# Designing a nanobody against an Aha1-like domain

The target was an activator of Hsp90 ATPase homologue 1/2-like C-terminal domain-containing protein from Agreia.

Target sequence: MADYSRPNTSAGWDVGVRQTVLGSRKAVWAFLVGEGLPLWLGKTTKLPLVKGAAYETDDDITGRVLSVQPGVDLRVSWRPGEWNHDSTLQLSLKEADGATTISFHQQKLTSRDERKMMLGRWKGVASDLEKALKRQAK

Starting nanobody, numbered sequentially along the chain: QVQLQESGGGLVQAGGSLRLSCAASGSISSIAWSTWYRQAPGKQREWVATMFGGQPAIYASSVEGRFTLSRDNAKNTVYLQMNSLKPEDTAVYYCNLSQGGTSYWGQGTQVTVSS

Co-folded model of the target and the binder:
């Protein structure tokens, strides 16, 4: 029996990463929910910023918008097609000293190995976002 | 559209080694990230290893220290070196590669480890 079928804790597994980037919170938000969508959410050009709205990307990620605080916080469910479960992905922005820190926090992962995989993915996403926003600031 | 071809599977005795290859066809100029999964009969597909960008590879606990993920960017090919193989490693191994948010899958290659 694969470990995947039995959760390790009642809360599931989670992962978080943070990346400080150039730009105001407003500018970073506009990028993340616009041109930057393919870098973190999945292959898509738009995300309806309305609670309850469903989304599906061209690379088979599905979910719904769970909550939106424009310029500040976005929670979605996030499920690649090969998974048999949803996860919760939260994106938060905090501005200080002329820069913005992007935080990704993912919950409802089902194993330590799935957490390791997602940690690697979000570290790569964070790096790509930093590079993209640096180019935009020039 | 990119197609992936896994190769290098086969039958090996426990303790032996195999190297799997995942070659991308088409016009991909670089691989953004690469992942290996495996699936044994009657079990769910499980994650084996991932390499994202230029970052060090990350491995499932069951294979860490025994498997090494690498890539040859000029050939758009990803390799999984599997050492100290165990019967529990017997599975069909699948390659999953991504570029620009688009994900591609191979058809799989069988690895069988005899005791």
């Amino acid at each position: 029996m694969a470990d995947y079928s039995r959760p390790n804790t009642s809360a599931g597994w989670d992962v978080g990463v943070r990346q400080t980037v150039l730009g105001s919170r407003k500018a970073v938000w506009a990028f993340l929910v616009g041109e930057g969508l393919p870098l973190w959410l999945g292959k898509t050009t738009k995300l309806p910023l309305v609670k309850g709205a469903a989304y599906e990307t061209d690379d088979d990620i599905t979910g719904r918008v769970l909550s939106v605080q424009p310029g500040v916080d976005l929670r979605v469910s996030w499920r690649p097609g090969e998974w048999n479960h949803d996860s919760t992905l939260q994106l938060s922005l905090k501005e200080a000293d002329g820069a913005t820190t992007i935080s990704f926090h993912q919950q409802k992962l089902t194993s330590r190995d799935e957490r390791k995989m997602m940690l690697g993915r979000w570290k790569g996403v964070a790096s790509d976002l930093e590079k993209a926003l640096k180019r935009q600031a020039k | 559209q990119v197609q992936l071809q896994e190769s290098g599977g086969g039958l090996v005795q426990a303790g032996g080694s195999l190297r799997l290859s995942c070659a991308a066809s088409g016009s991909i100029s670089s691989i953004a990230w690469s992942t290996w999964y495996r699936q044994a009969p009657g079990k769910q597909r499980e994650w084996v290893a991932t390499m994202f960008g230029g970052q060090p590879a990350i491995y499932a606990s069951s294979v860490e220290g025994r498997f090494t993920l690498s890539r040859d960017n000029a050939k758009n090919t990803v390799y999984l070196q599997m050492n100290s193989l165990k019967p529990e490693d017997t599975a069909v191994y699948y390659c999953n590669l991504s570029q620009g948010g688009t994900s591609y899958w191979g058809q799989g290659t069988q690895v069988t480890v005899s005791s």

Every structure and every effect on binding described here was predicted by computation, not measured.

## The CDR3 loop

The first mutant combined S98M and G100Q in the binder's CDR3, and predicted affinity decreased. Neither Ser98 nor Gly100 had held a steady contact with the target, and the mutant could not be placed on the target reliably. Both edits added bulk, which may have crowded the loop or changed its shape, but the mutant did not reveal which was responsible. The starting sequence remained the best design so far.

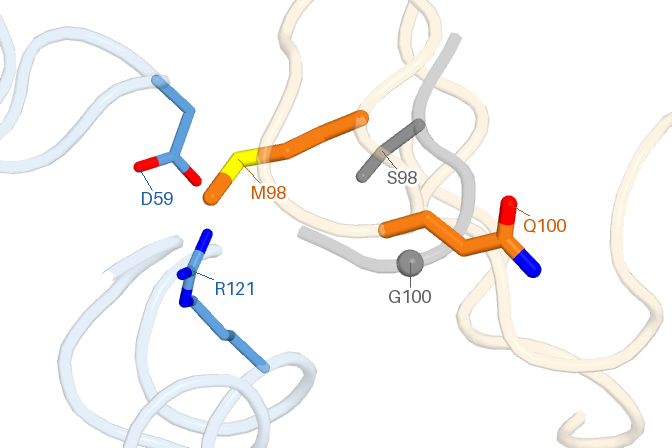
S98M and G100Q near target Asp59 and Arg121, overlaid on the earlier pose, with old side chains in gray, new ones in orange and target residues in blue. In every panel, a dashed line is a polar contact in that particular model; a bond that most other predictions lack is treated as absent in the text.

The next edit, G101L, left predicted affinity essentially unchanged. Binder Gly101 had only grazed target Pro38, Lys43 and Asp59, whereas leucine rested against Pro38 and Lys43. A proline ring and the carbon stem of a lysine are reasonable partners for a nonpolar side chain, yet the added contact brought no evident benefit, and the edit was not kept.

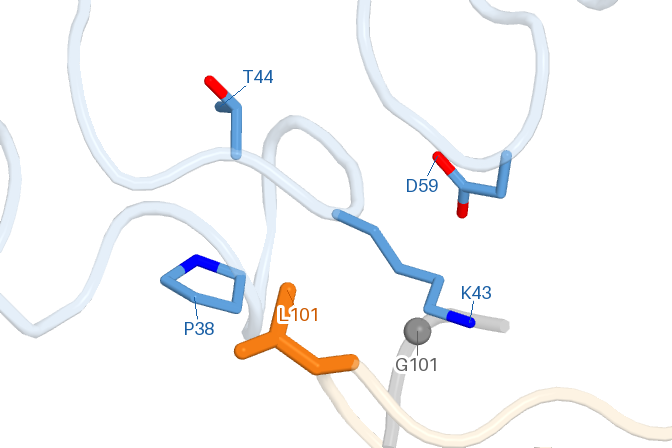
G101L beside target Pro38, Lys43, Thr44 and Asp59.

## CDR2 and the facing helix

With F52N in CDR2, predicted binding was weaker than for the starting design. Binder Phe52 had lain against Gly124 and Asp128 on a target helix, and with asparagine no dependable binding mode emerged. Glycine has no side chain, so it leaves a flat patch of helix that a ring can cover. A small, polar amide was probably a poor cover for that patch.

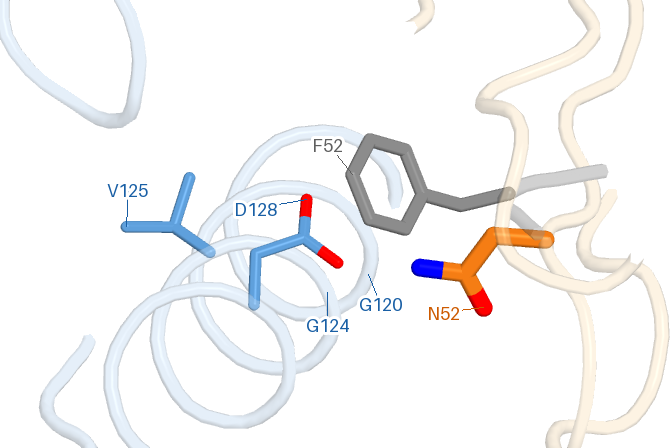
F52N facing target Gly120, Gly124, Val125 and Asp128.

The predicted effect of I58G was negative. Binder Ile58, also in CDR2, had leaned on target Lys116, and the glycine mutant's position on the target was uncertain. Glycine both removes a nonpolar side chain and loosens the backbone. Either change could have mattered here, next to binder Tyr59, whose backbone formed a hydrogen bond with the same lysine.

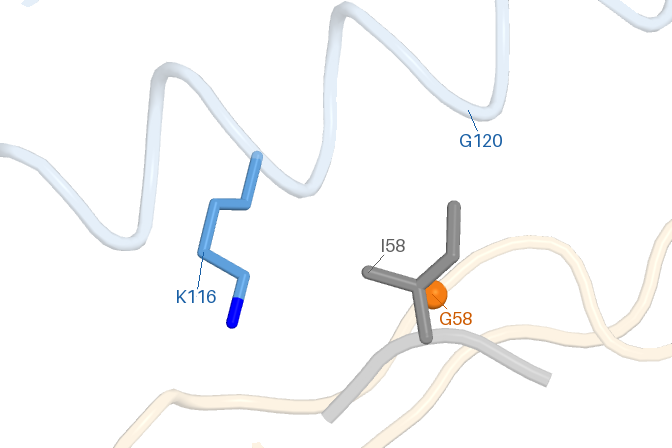
I58G next to target Lys116 and Gly120.

F52P made no appreciable difference to predicted affinity. Proline gave up the phenylalanine's contacts with target Gly124 and Asp128 and sat against Gly120, one helical turn away. Meanwhile, binder Trp33 gained contact with target Val125 and a hydrogen bond to Asp128. The tryptophan may have compensated for what was lost, showing how an edit can alter the work of other residues. The edit was not carried forward.

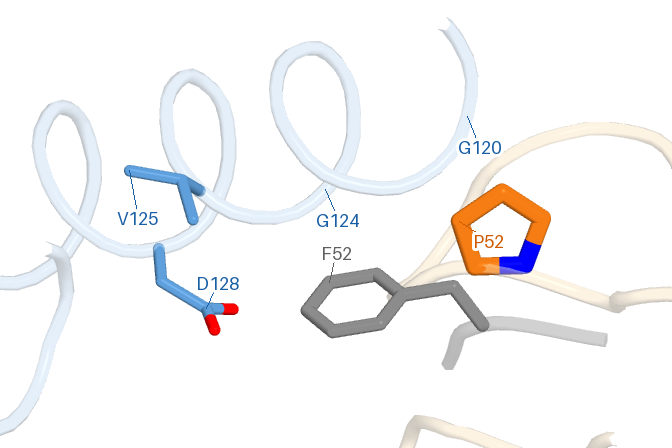
F52P with target Gly120, Gly124, Val125 and Asp128.

Predicted affinity also held about level with I58V. The shorter valine lost the isoleucine's contact with target Lys116 and only brushed Met117 and Gly120, so that contact was apparently dispensable. Since valine was tolerated and glycine was not, the position may need a branched side chain mainly to support the local backbone. Ile58 stayed in place.

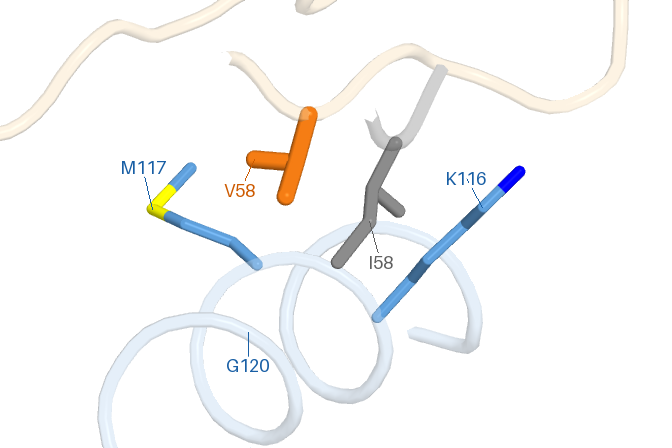
I58V near target Lys116, Met117 and Gly120.

Together, T50W and F52N were predicted to destabilize the complex severely. Binder Thr50 in CDR2 had made only glancing contact with target Met117, while Phe52 had covered Gly124 and Asp128. The mutant had no well-defined placement. F52N alone had caused a smaller setback, which suggested that tryptophan added harm of its own, perhaps by being too large for the space beside Met117.

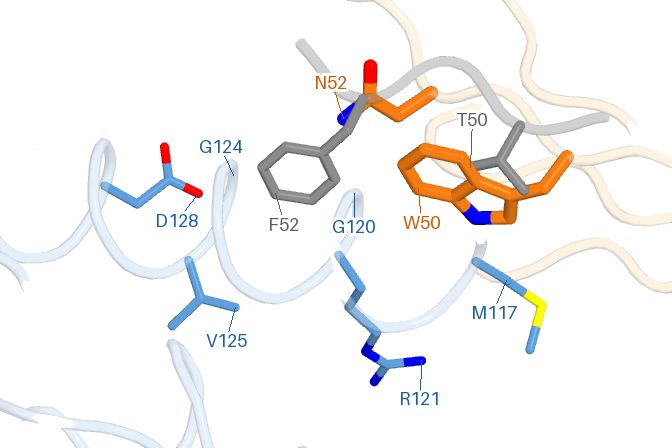
T50W and F52N opposite target Met117, Gly120, Arg121, Gly124, Val125 and Asp128.

## CDR3 beside target Lys43

The T102R mutant had about the same predicted affinity as the starting design. Binder Thr102 had touched and hydrogen-bonded to Lys43 in a target loop, whereas arginine found no lasting partner. Two positive side chains have little reason to approach each other. Losing the threonine's interactions at no apparent cost implied that they contributed little, and the edit was set aside.

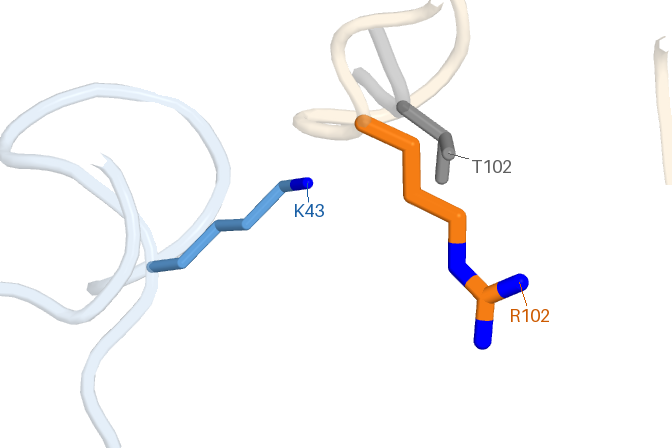
T102R near target Lys43, with the earlier binder overlaid on the new pose.

## CDR2 positions 50, 52 and 59

For F52L, the predicted effect was neutral. Leucine kept the phenylalanine's contact with target Gly124 and exchanged Asp128 for Lys123. Together with the proline mutant, this suggested that nonpolar side chains of quite different shapes could serve at this spot. The starting sequence was still the best design so far.

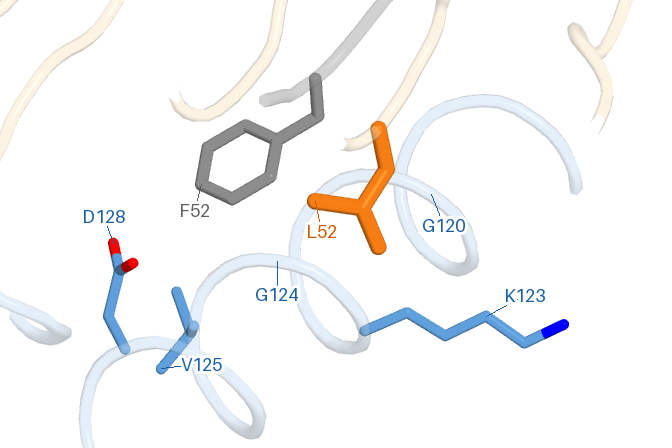
F52L alongside target Gly120, Lys123, Gly124, Val125 and Asp128.

T50K lowered predicted affinity sharply. Where binder Thr50 had just reached target Met117, lysine left the nanobody without a trustworthy docked arrangement. Lysine is long and charged, and confining its charge beside a nonpolar methionine would be costly. Both replacements tried at this position were larger than threonine, so limited room was a plausible common cause. Light contact need not mean free space.

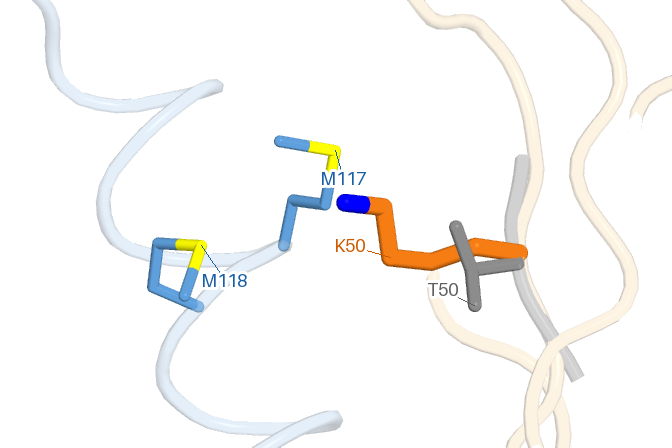
T50K overlaid on the earlier pose, beside target Met117 and Met118.

A mutant carrying F52E and Y59W had much weaker predicted binding. Binder Phe52 had rested on target Gly124 and Asp128, and the backbone of Tyr59 had bonded to Lys116, but the mutant yielded no credible pose to compare. Glutamate would bring a negative charge close to Asp128, making repulsion a reasonable suspicion. Tryptophan could in principle keep a backbone hydrogen bond, though its bulk might displace it. The two effects could not be separated.

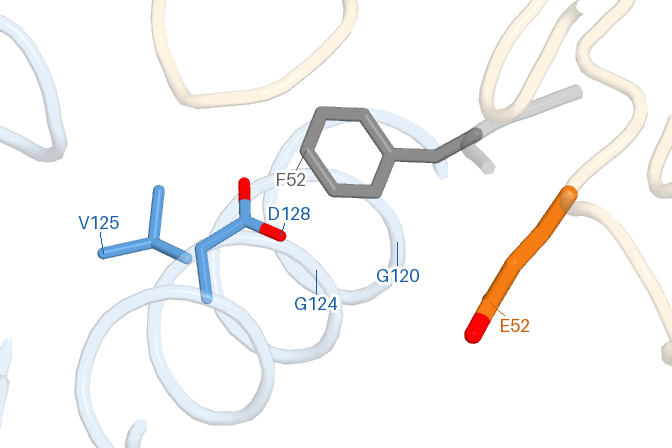
F52E opposite target Gly120, Gly124, Val125 and Asp128.

With F52H, predicted affinity increased greatly. Histidine preserved the contact with target Gly124 and formed a hydrogen bond to Asp128, which phenylalanine had merely touched. Its flat ring can cover the glycine while a ring nitrogen donates a hydrogen bond to the carboxylate. That combination probably explained the gain, since leucine and proline offered no such donor and asparagine offered a donor without the ring. This mutant became the best design so far.

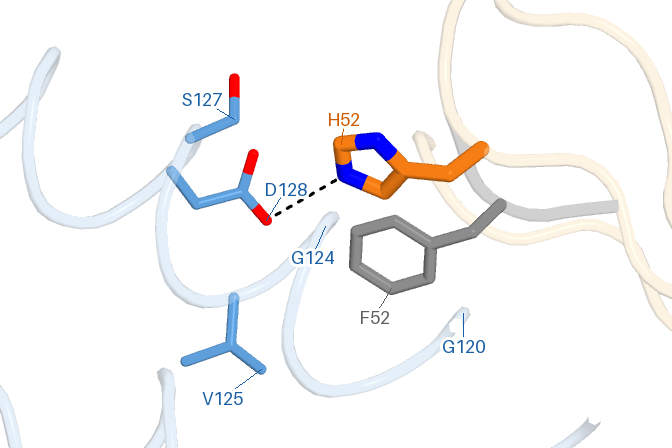
F52H with target Gly120, Gly124, Val125, Ser127 and Asp128.

## CDR1 and CDR3

Adding T35L and G100Q to the His52 design gave higher predicted affinity. Binder position 35, in CDR1, had no steady target contact as either threonine or leucine. In CDR3, Gly100 had skimmed target Pro38 and Leu39, and glutamine now settled against Leu39, a contact its methylene groups are suited to make.

That was the visible change, but leucine might have helped through packing within the nanobody, so neither edit could take the credit alone. G100Q had also appeared in the first mutant, with another partner and before His52, which suggested that context mattered. Both edits were carried into the new best design so far.

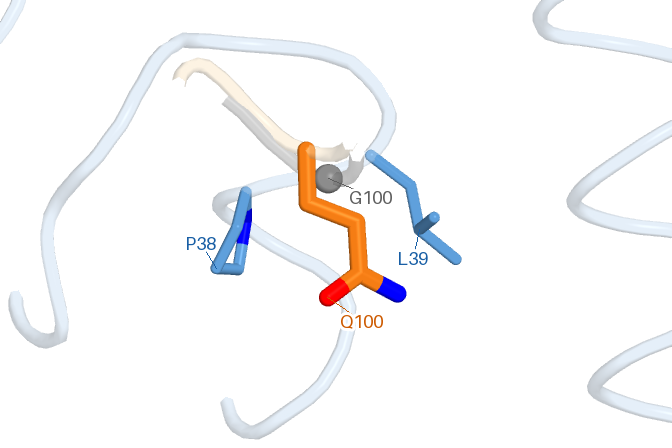
G100Q beside target Pro38 and Leu39.

The pair G101I and T102K reduced predicted affinity relative to that design. Binder Gly101 had lightly touched target Pro38, Lys43 and Asp59, while isoleucine pressed against Lys43 and Thr44. Position 102 only grazed Lys43, both before and after the edit. Binder His52 gained packing against target Asp128 and the backbone of Gln100 bonded to Lys43, but framework Trp47 lost its contact with target Asp113.

The gains around CDR3 may have come at the expense of the fit along the helix, or the new lysine may have been unfavorable near Lys43. The contacts did not settle the cause, and neither edit was kept.

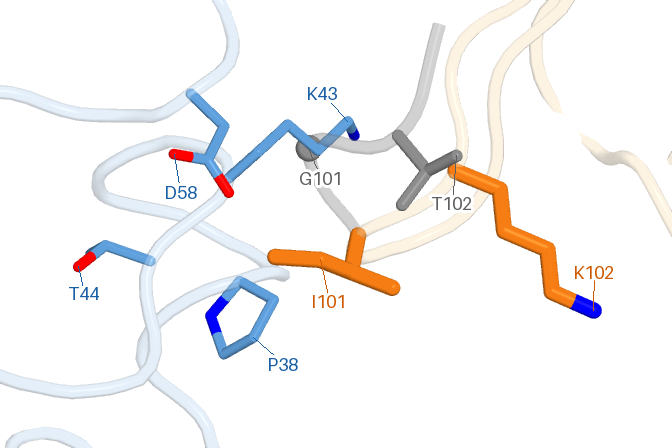
G101I and T102K near target Pro38, Lys43, Thr44 and Asp58, with the earlier binder overlaid on the new pose.

W33Y with G101K made predicted binding far weaker than for the best design so far. Binder Trp33 in CDR1 had lain against target Arg121 and Gly124. Tyrosine kept those contacts and added hydrogen bonds to the backbone of Arg121 and Val125. Lys101 replaced glycine's faint contacts with packing against target Pro38 and a backbone hydrogen bond to Lys43, and binder Ile58 regained contact with target Lys116.

These added contacts did not explain the decline. Tyrosine's smaller ring may have covered the helix less well, or lysine's charge may have been unwelcome near Lys43, but neither edit was tried alone. Both were discarded.

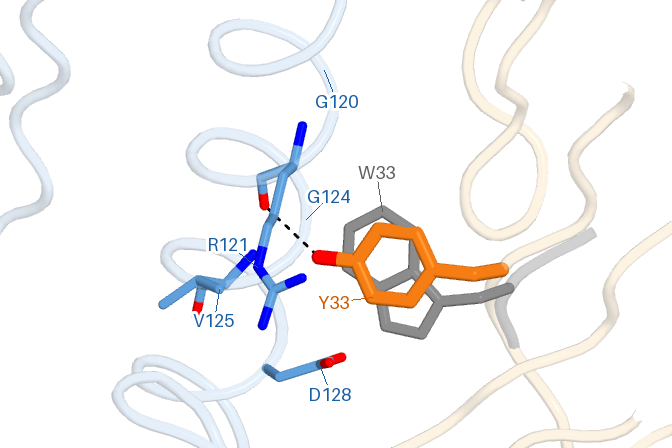
W33Y facing target Gly120, Arg121, Gly124, Val125 and Asp128.

## The whole interface

The best design overall carried T35L, F52H and G100Q. Its predicted affinity was much higher than that of the starting nanobody, and its interface was modelled with confidence.

Final sequence: QVQLQESGGGLVQAGGSLRLSCAASGSISSIAWSLWYRQAPGKQREWVATMHGGQPAIYASSVEGRFTLSRDNAKNTVYLQMNSLKPEDTAVYYCNLSQQGTSYWGQGTQVTVSS

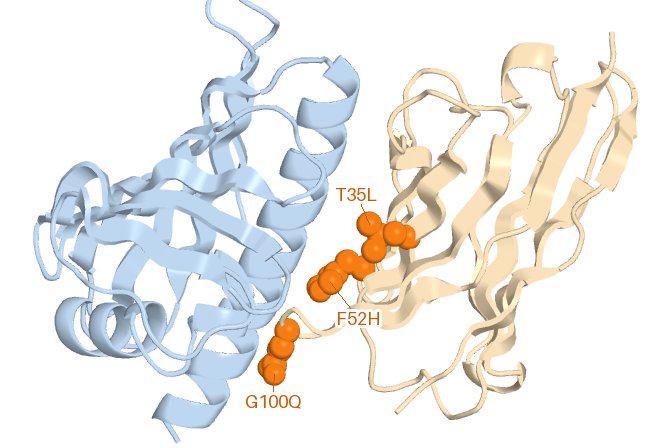
The final complex, with the target in pale blue, the binder in pale orange and side chains that differ from the start as orange spheres.

## What this target wants from a binder

The predictions favored a binder that followed the target helix from Asp113 to Asp128. At one end, framework Trp47 supplied a broad aromatic surface for target Asp113, Lys116 and Met117, and binder Ser61 hydrogen-bonded to Asp113. Target Lys116 also formed a salt bridge with binder Glu64 and a hydrogen bond with the backbone of Tyr59. The framework residues were never edited, so their importance was inferred from contacts alone.

Farther along, binder Trp33 covered target Arg121 and Gly124. The clearest preference was at binder position 52, for a ring able to lie on Gly124 and donate a hydrogen bond to Asp128, as histidine did. Away from this helix, binder Gln100 against target Leu39 was favored in combination with Leu35.

The predictions argued for keeping position 50 small and position 58 branched and nonpolar. They disfavored asparagine at 52 and, less certainly, an acidic side chain there. Larger or positively charged side chains at 101 and 102 brought no predicted gain, even when they added contacts around target Lys43.